# A nanobody against a DUF1330 protein

The target was a DUF1330 domain-containing protein from Bacteroidota: MAITLMVSIKVEDFAKWKAAFDAAASMREKMGIKILGIFQEVVDERSVSLISEYPSLEVAKAILASPEWEAAQQKAGVIGGFQVTYFNKVQ

The starting binder was a nanobody: QVQLVESGGRLVQTGGSLRLSCAASGDTSDIFSMGWFRQAPGKEREFVAAIILEFGAAYYADSVAGRFTISRDNAKNTVALQMNSLKPEDTAIYYCAASPEVDLESADSYWGQGTQVTVSS

Predicted complex (target, then binder):
């Protein structure tokens, strides 16, 4: 059952982060991840939020807990603020 | 083309442990995920455990969570299923699957021939 995630992060440089994010598109496709939106805070462009859909809660938790995923975030320039919320879609 | 060969299935007592292995051979370059399904007589095949090879990310069916562990050996394209605290309800033919995506039941998935696990009371 698909699950919606909202992820909020702080990045050291948006353009660097966005380039790394875009380069991972085929990986997300293989994982069944759909990006529903990417948002920047109105004043601080380095505060980024994403809304995405994962194939299941179990897949999402397994990926986000993996050392490989964490290393990819660090390489992309994520420097803090990492918050993840899991949602059931109601409509 | 990919070939999957399971091994390790046998008879064990309730509460016992067993380790299944699945070796992938052939053109394995596109395999993204591997996992295990099982089918008991008269029942539909059900998901057991999966691992996303690139990340080592493992996830499980609720019925086996905490008792089974899936692991990979990247050097050999082999995954294993360590099965602890076995119950009679775990009795089934266990099938290995491999897929070029996270969905192990896609049209491009490969399947082994299965290995029998029997848990006696």
């Amino acid at each position: 059952m698909a699950i919606t995630l909202m992820v909020s992060i702080k990045v050291e440089d948006f353009a660097k982060w966005k380039a790394a994010f875009d380069a991972a598109a085929s990986m997300r496709e293989k994982m069944g991840i759909k990006i529903l939106g990417i948002f920047q805070e109105v004043v601080d462009e380095r505060s980024v939020s994403l809304i995405s859909e994962y194939p299941s809660l179990e897949v999402a938790k397994a990926i986000l807990a993996s050392p490989e995923w964490e290393a990819a975030q660090q390489k992309a320039g994520v420097i803090g603020g990492f918050q993840v919320t899991y949602f059931n879609k109601v409509q | 083309q990919v070939q999957l060969v399971e091994s390790g299935g046998r008879l064990v007592q309730t509460g016992g442990s067993l380790r299944l292995s699945c070796a992938a051979s052939g053109d394995t370059s596109d395999i993204f995920s591997m996992g295990w399904f099982r089918q008991a007589p008269g029942k539909e095949r059900e998901f057991v455990a999966a691992i996303i090879l690139e990340f080592g990310a493992a996830y499980y069916a609720d019925s086996v969570a905490g008792r089974f562990t899936i692991s990979r050996d990247n050097a050999k394209n082999t995954v294993a299923l360590q099965m602890n605290s076995l119950k009679p309800e775990d009795t089934a033919i266990y099938y290995c699957a491999a897929s070029p995506e996270v969905d192990l039941e896609s049209a491009d998935s490969y399947w082994g021939q299965g290995t029998q696990v029997t848990v006696s009371s």

Residues are numbered sequentially along each chain, not by an antibody scheme. All structures and binding outcomes were computational estimates, and none was measured.

The site was mostly helical. The target offered nonpolar surface at Met27, Met31, Val59, Ala62, Ile63 and Trp69, and charges at Lys30, Glu58 and Glu68. The binder met it with Phe32 in CDR1, Ile52, Glu54, Phe55, Ala57 and Tyr59 in CDR2, and Glu101 and Val102 in CDR3. Its framework residue Arg72 formed a salt bridge with the target's Glu68.

Each step made substitutions in the template, the best binder so far, beginning with the starting sequence.

## Valine at 32, methionine at 54

Next to the template, the variant with valine in place of Phe32 and methionine in place of Glu54 was predicted to bind far worse. No reliable complex emerged. Both original residues had touched the target's Met27, and Phe32 also its Lys30 and Met31, so either substitution could have been responsible.

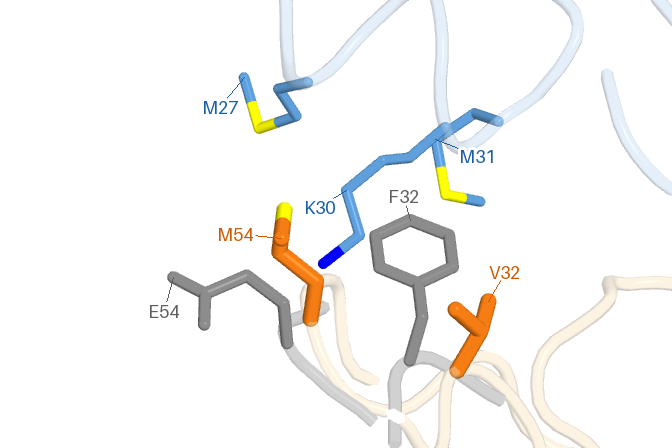
Val32 and Met54 near the target's Met27, Lys30 and Met31, with old side chains gray, new ones orange and target residues blue. These views use one predicted model apiece and draw its polar contacts as dashes; the description keeps to bonds found in a majority of the models.

## Leucine at 59, glycine at 101

Predicted affinity fell steeply with leucine in place of Tyr59 and glycine in place of Glu101, and the binder's position became uncertain. Tyr59 had covered the target's Glu58, Val59 and Ala62, while Glu101 had rested on its Lys30. Both replacements offered less packing surface.

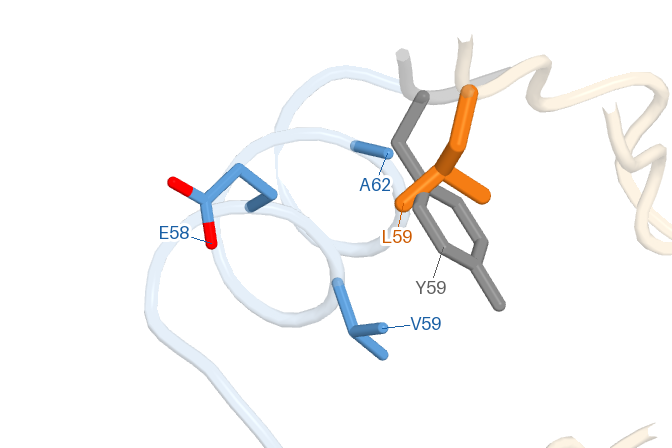
Leucine in place of Tyr59, with the target's Glu58, Val59 and Ala62.

## Proline at 102

With proline in place of Val102, the binder was expected to grip far worse, and no dependable pose was found. Val102 had packed against the target's Met31 and Val59 and made a backbone-to-backbone hydrogen bond with its Lys30. Proline lacks an amide hydrogen and restricts the backbone, which may have disrupted that pairing.

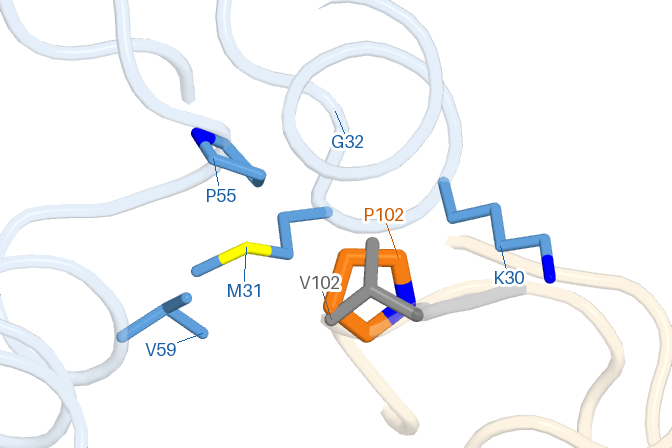
Proline in place of Val102, with the target's Lys30, Met31 and Val59.

## Serine at 55

The variant with serine in place of Phe55 was modelled as binding far worse than the template, without a settled pose. The ring had lain against the target's Met27, Met31, Glu68 and Trp69. Small, polar serine probably could not cover this largely hydrophobic patch.

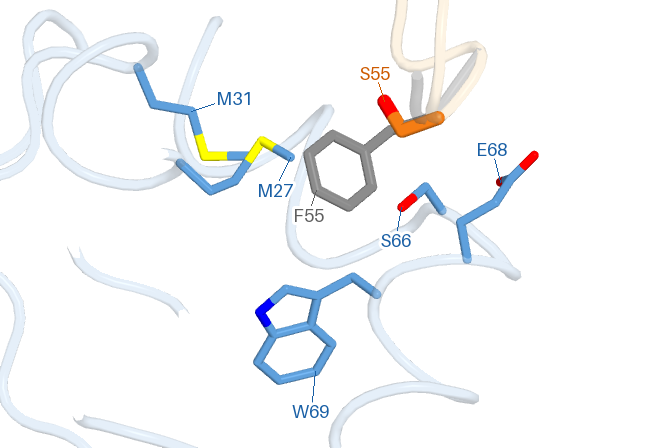
Serine in place of Phe55, overlaid on the earlier pose near the target's Met27, Met31 and Trp69.

## Aspartate at 32, glutamate at 55

Computed affinity dropped sharply following aspartate in place of Phe32 and glutamate in place of Phe55. The complex could not be modelled with confidence. Two rings facing the target's methionines had become carboxylates, which are costly to bury.

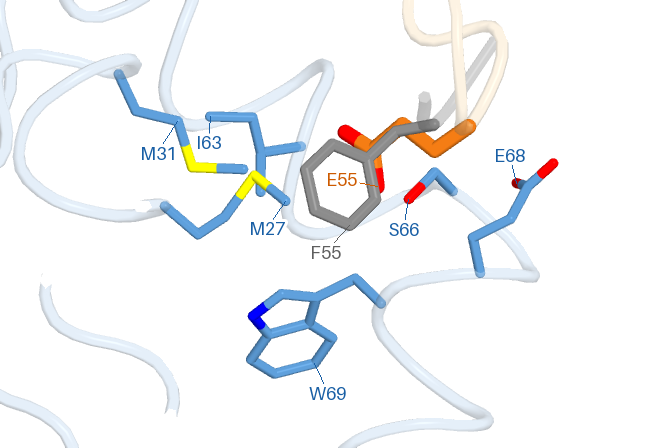
Glutamate in place of Phe55, overlaid on the earlier pose near the target's Met31, Glu68 and Trp69.

## Tryptophan at 55

With tryptophan in place of Phe55, the predicted grip improved, and this variant became the template. The new ring kept the target's Met31, Glu68 and Trp69 and traded Met27 for Ile63. The binder also lost its Glu54 contact with Met27 and its Arg72 salt bridge. A closer fit of the indole may have outweighed those losses.

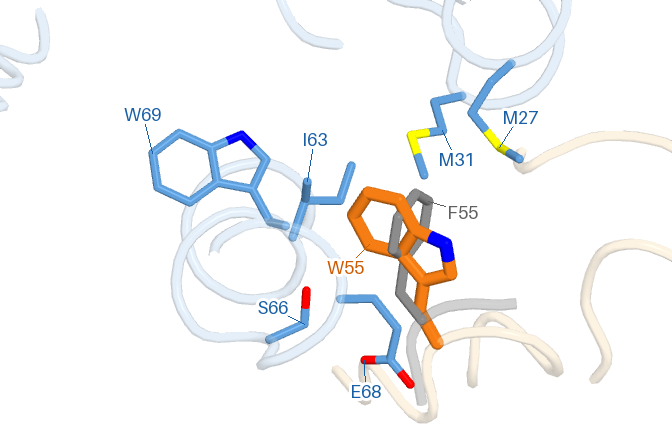
Tryptophan in place of Phe55, with the target's Met31, Ile63, Glu68 and Trp69.

## Leucine at 32, arginine at 100

Next to the new template, the variant with leucine in place of Phe32 and arginine in place of Pro100 was predicted to bind worse. Its pose was unreliable. Pro100 had only grazed the target's Lys30, but removing it could have loosened CDR3, an effect inseparable here from losing the ring at 32.

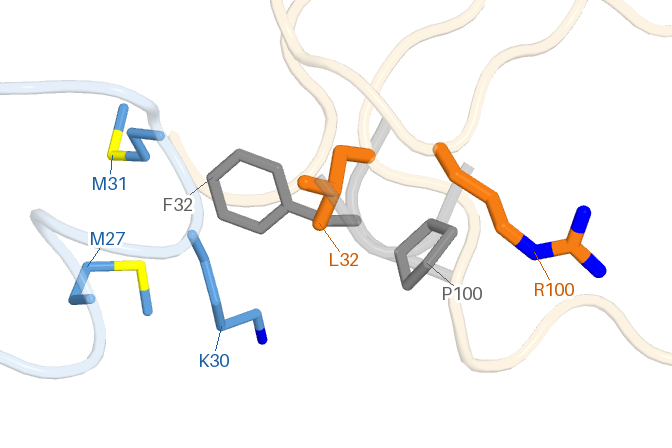
Leu32 and Arg100 near the target's Met27, Lys30 and Met31.

## Threonine at 52, aspartate at 59

Expected affinity decreased greatly with threonine in place of Ile52 and aspartate in place of Tyr59, leaving no convincing complex. Ile52 had packed against the target's Ile63. Threonine offered less hydrophobic surface there, while aspartate may have been repelled by the target's Glu58.

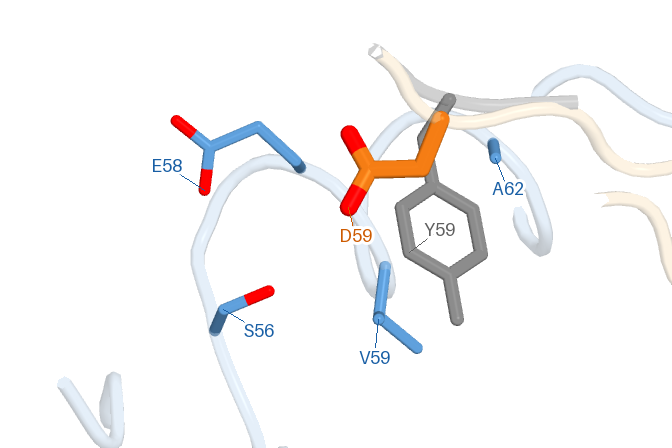
Aspartate in place of Tyr59, overlaid on the earlier pose near the target's Glu58, Val59 and Ala62.

## Tryptophan at 59

With tryptophan in place of Tyr59, the binder was computed to grip better, and the substitution joined Trp55 in the template. Its partners on the target remained Glu58, Val59 and Ala62. The broader ring probably covered the same helix face more fully.

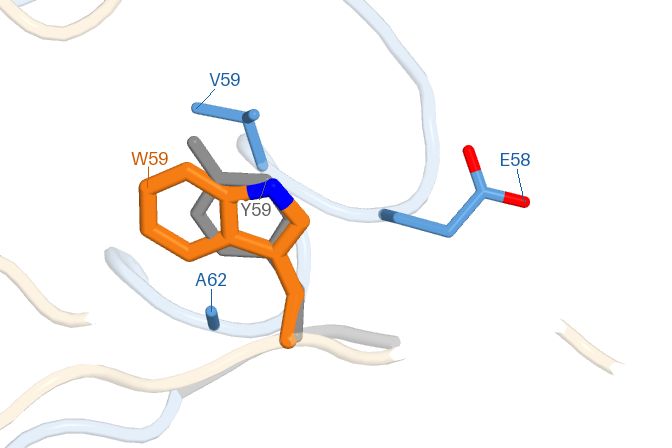
Tryptophan in place of Tyr59, with the target's Glu58, Val59 and Ala62.

## Tyrosine at 32, valine at 55

Against this template, the variant with tyrosine in place of Phe32 and valine in place of Trp55 was predicted to bind far worse. No trustworthy pose remained. Valine may have been too short to span the target's Met31, Ile63 and Trp69, though the added hydroxyl at 32 was also suspect.

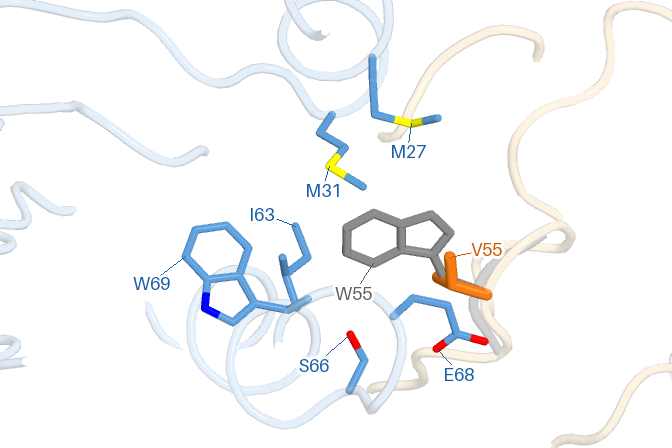
Valine in place of Trp55, overlaid on the earlier pose near the target's Met31, Ile63 and Trp69.

## Valine at 59

Modelled affinity fell far below the template's with valine in place of Trp59. The smaller residue still touched the target's Glu58 and Val59 but missed Ala62, and the binder's Val102 lost the target's Val59. The binder's Asp62 no longer sat near the like-charged Glu58, but that relief apparently did not repay the lost packing.

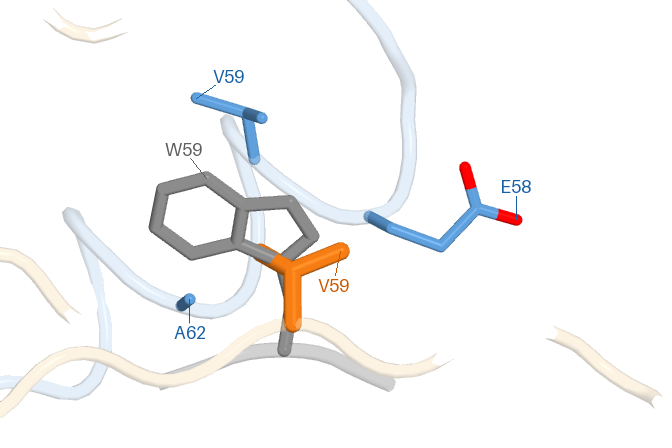
Valine in place of Trp59, with the target's Glu58, Val59 and Ala62.

## Glutamine at 32, isoleucine at 59

With glutamine in place of Phe32 and isoleucine in place of Trp59, the predicted grip was far weaker and the pose uncertain. The target's methionines and its helix face around Val59 had each lost an aromatic partner, and either loss might have sufficed.

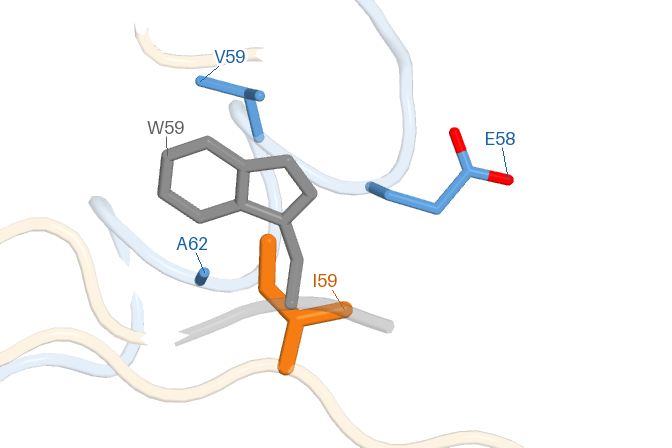
Isoleucine in place of Trp59, with the target's Glu58, Val59 and Ala62.

## Phenylalanine at 55

The variant with phenylalanine in place of Trp55 was expected to bind worse than the template. This reversion touched the same target residues, Met31, Ile63, Glu68 and Trp69. It even restored the binder's Arg72 salt bridge and separated its Asp62 from the target's Glu58, so the contacts did not explain the decline.

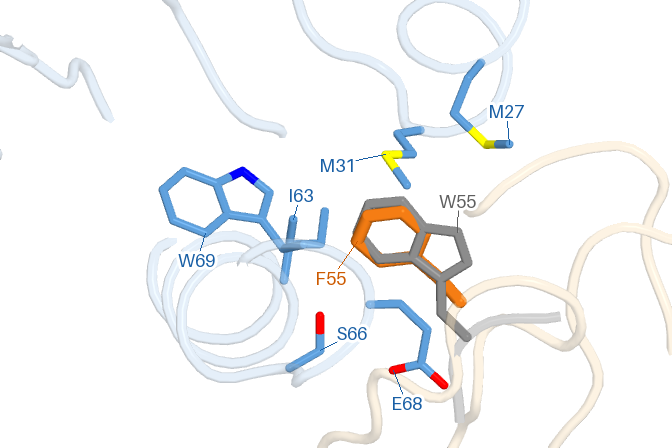
Phenylalanine in place of Trp55, with the target's Met31, Ile63, Glu68 and Trp69.

## Aspartate at 32, glutamine at 59

Predicted affinity decreased heavily following aspartate in place of Phe32 and glutamine in place of Trp59. No credible complex formed in the model. Polar groups were probably poor replacements for rings that had covered the target's Met31 and Val59.

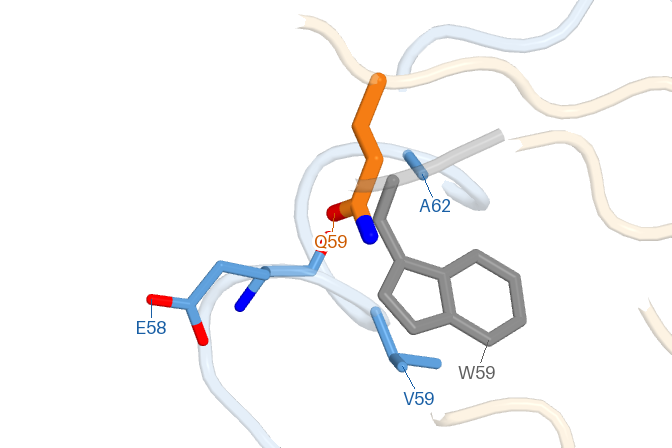
Glutamine in place of Trp59, with the target's Glu58, Val59 and Ala62.

## Leucine at 57

With leucine in place of Ala57, the modelled grip was far worse, and the binder could not be placed reliably. Ala57 had sat against the target's Ala62. Two facing alanines imply a close approach, probably with no room for leucine.

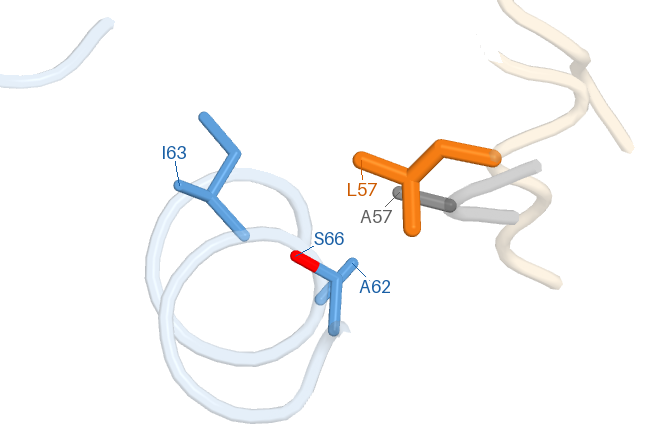
Leucine in place of Ala57, with the target's Ala62, Ile63 and Ser66.

## Methionine at 32

Next to the template, the variant with methionine in place of Phe32 was computed to bind far worse. Met32 kept the target's Lys30 but lost Met27 and Met31. The binder's Trp55 gained Met27 and its Ala57 gained Ile63, yet its Glu101 contact and Val102 hydrogen bond with Lys30 both disappeared. The phenyl ring may therefore have helped hold CDR3 in position.

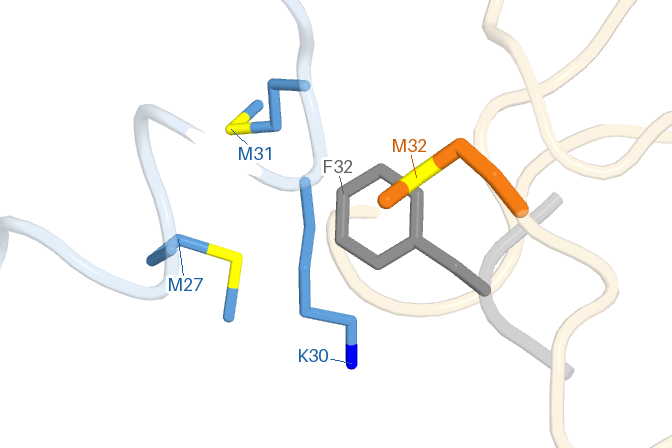
Methionine in place of Phe32, with the target's Met27, Lys30 and Met31.

## Tyrosine at 32

Expected affinity dropped steeply with tyrosine in place of Phe32, and no firm pose emerged. Only a hydroxyl had been added, which suggested that the space by the target's Met27, Lys30 and Met31 was too tight or too nonpolar for it.

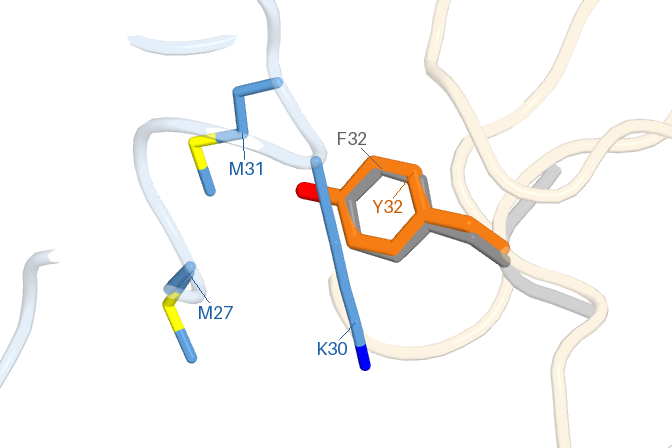
Tyrosine in place of Phe32, with the target's Met27, Lys30 and Met31.

## Leucine at 55, arginine at 101

With leucine in place of Trp55 and arginine in place of Glu101, the binder was predicted to grip far better, and both substitutions entered the template. Leu55 kept the target's Met31, Ile63, Glu68 and Trp69, added Met27, and made a hydrogen bond through its backbone to Ser66. The binder's Glu54 contact with Met27 and Arg72 salt bridge returned, and its Asp62 no longer crowded the target's Glu58.

Arg101 packed against the target's Lys30, as glutamate had, despite the like charge. Compact leucine may have let CDR2 seat better, but neither substitution was tested alone, so the credit could not be divided.

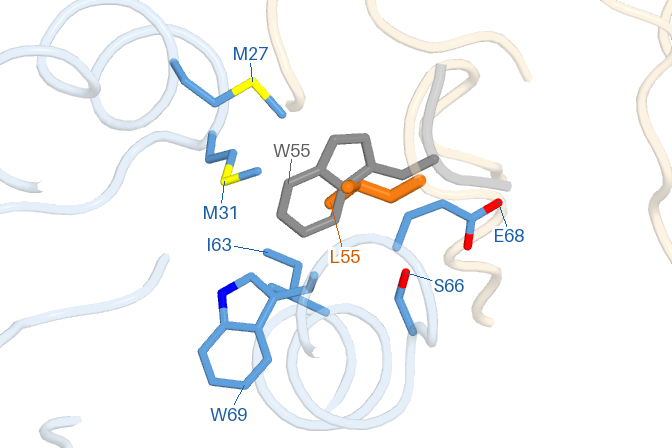
Leucine in place of Trp55, with the target's Met27, Met31, Ile63, Ser66 and Trp69.

## Methionine at 55

Next to that template, the variant with methionine in place of Leu55 was modelled as binding worse. It retained the target's Met31, Ile63, Glu68 and Trp69 but lost Met27 and the Ser66 hydrogen bond. The binder's Glu54 also left Met27. Leucine's branched shape probably suited the patch better than a flexible, unbranched chain.

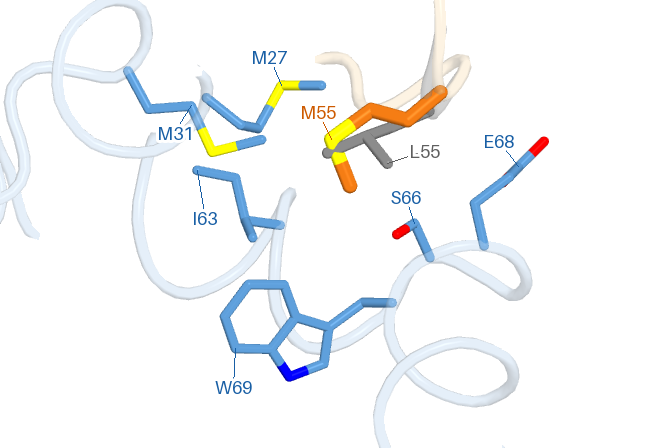
Methionine in place of Leu55, with the target's Met27, Met31, Ile63, Ser66 and Trp69.

## The resulting design

The best design carried Leu55, Trp59 and Arg101. It had a confidently modelled interface and was predicted to bind far better than the starting nanobody.

Its sequence was: QVQLVESGGRLVQTGGSLRLSCAASGDTSDIFSMGWFRQAPGKEREFVAAIILELGAAWYADSVAGRFTISRDNAKNTVALQMNSLKPEDTAIYYCAASPRVDLESADSYWGQGTQVTVSS

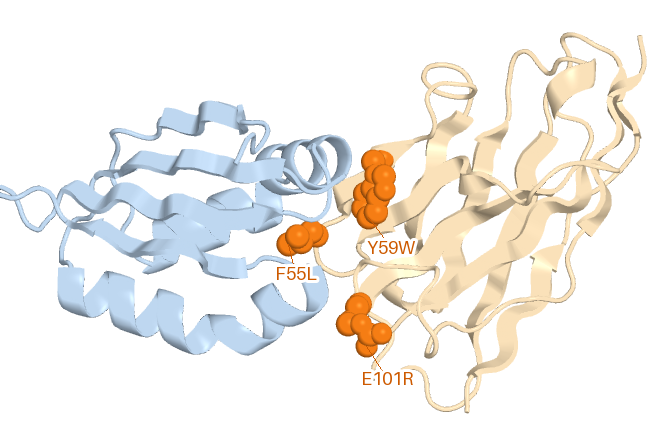
The final complex, with the target pale blue, the binder pale orange and side chains differing from the start as orange spheres.

## What the target wanted from a binder

The predictions favored hydrophobic side chains of particular shapes. Binder position 32 needed phenylalanine against the target's Met27, Lys30 and Met31, where even tyrosine or methionine fared poorly. Position 59 preferred a broad ring, best of all tryptophan, across the target's Glu58, Val59 and Ala62. Position 55 wanted a sizeable nonpolar residue by the target's Met31, Ile63 and Trp69. Tryptophan outperformed phenylalanine there, and the best result came from leucine accompanied by Arg101.

The models also favored keeping the binder's Ala57 small and preserving Val102 with its backbone hydrogen bond. The choices they argued against were proline at 102, bulk at 57, and small or polar residues at 32, 55 and 59.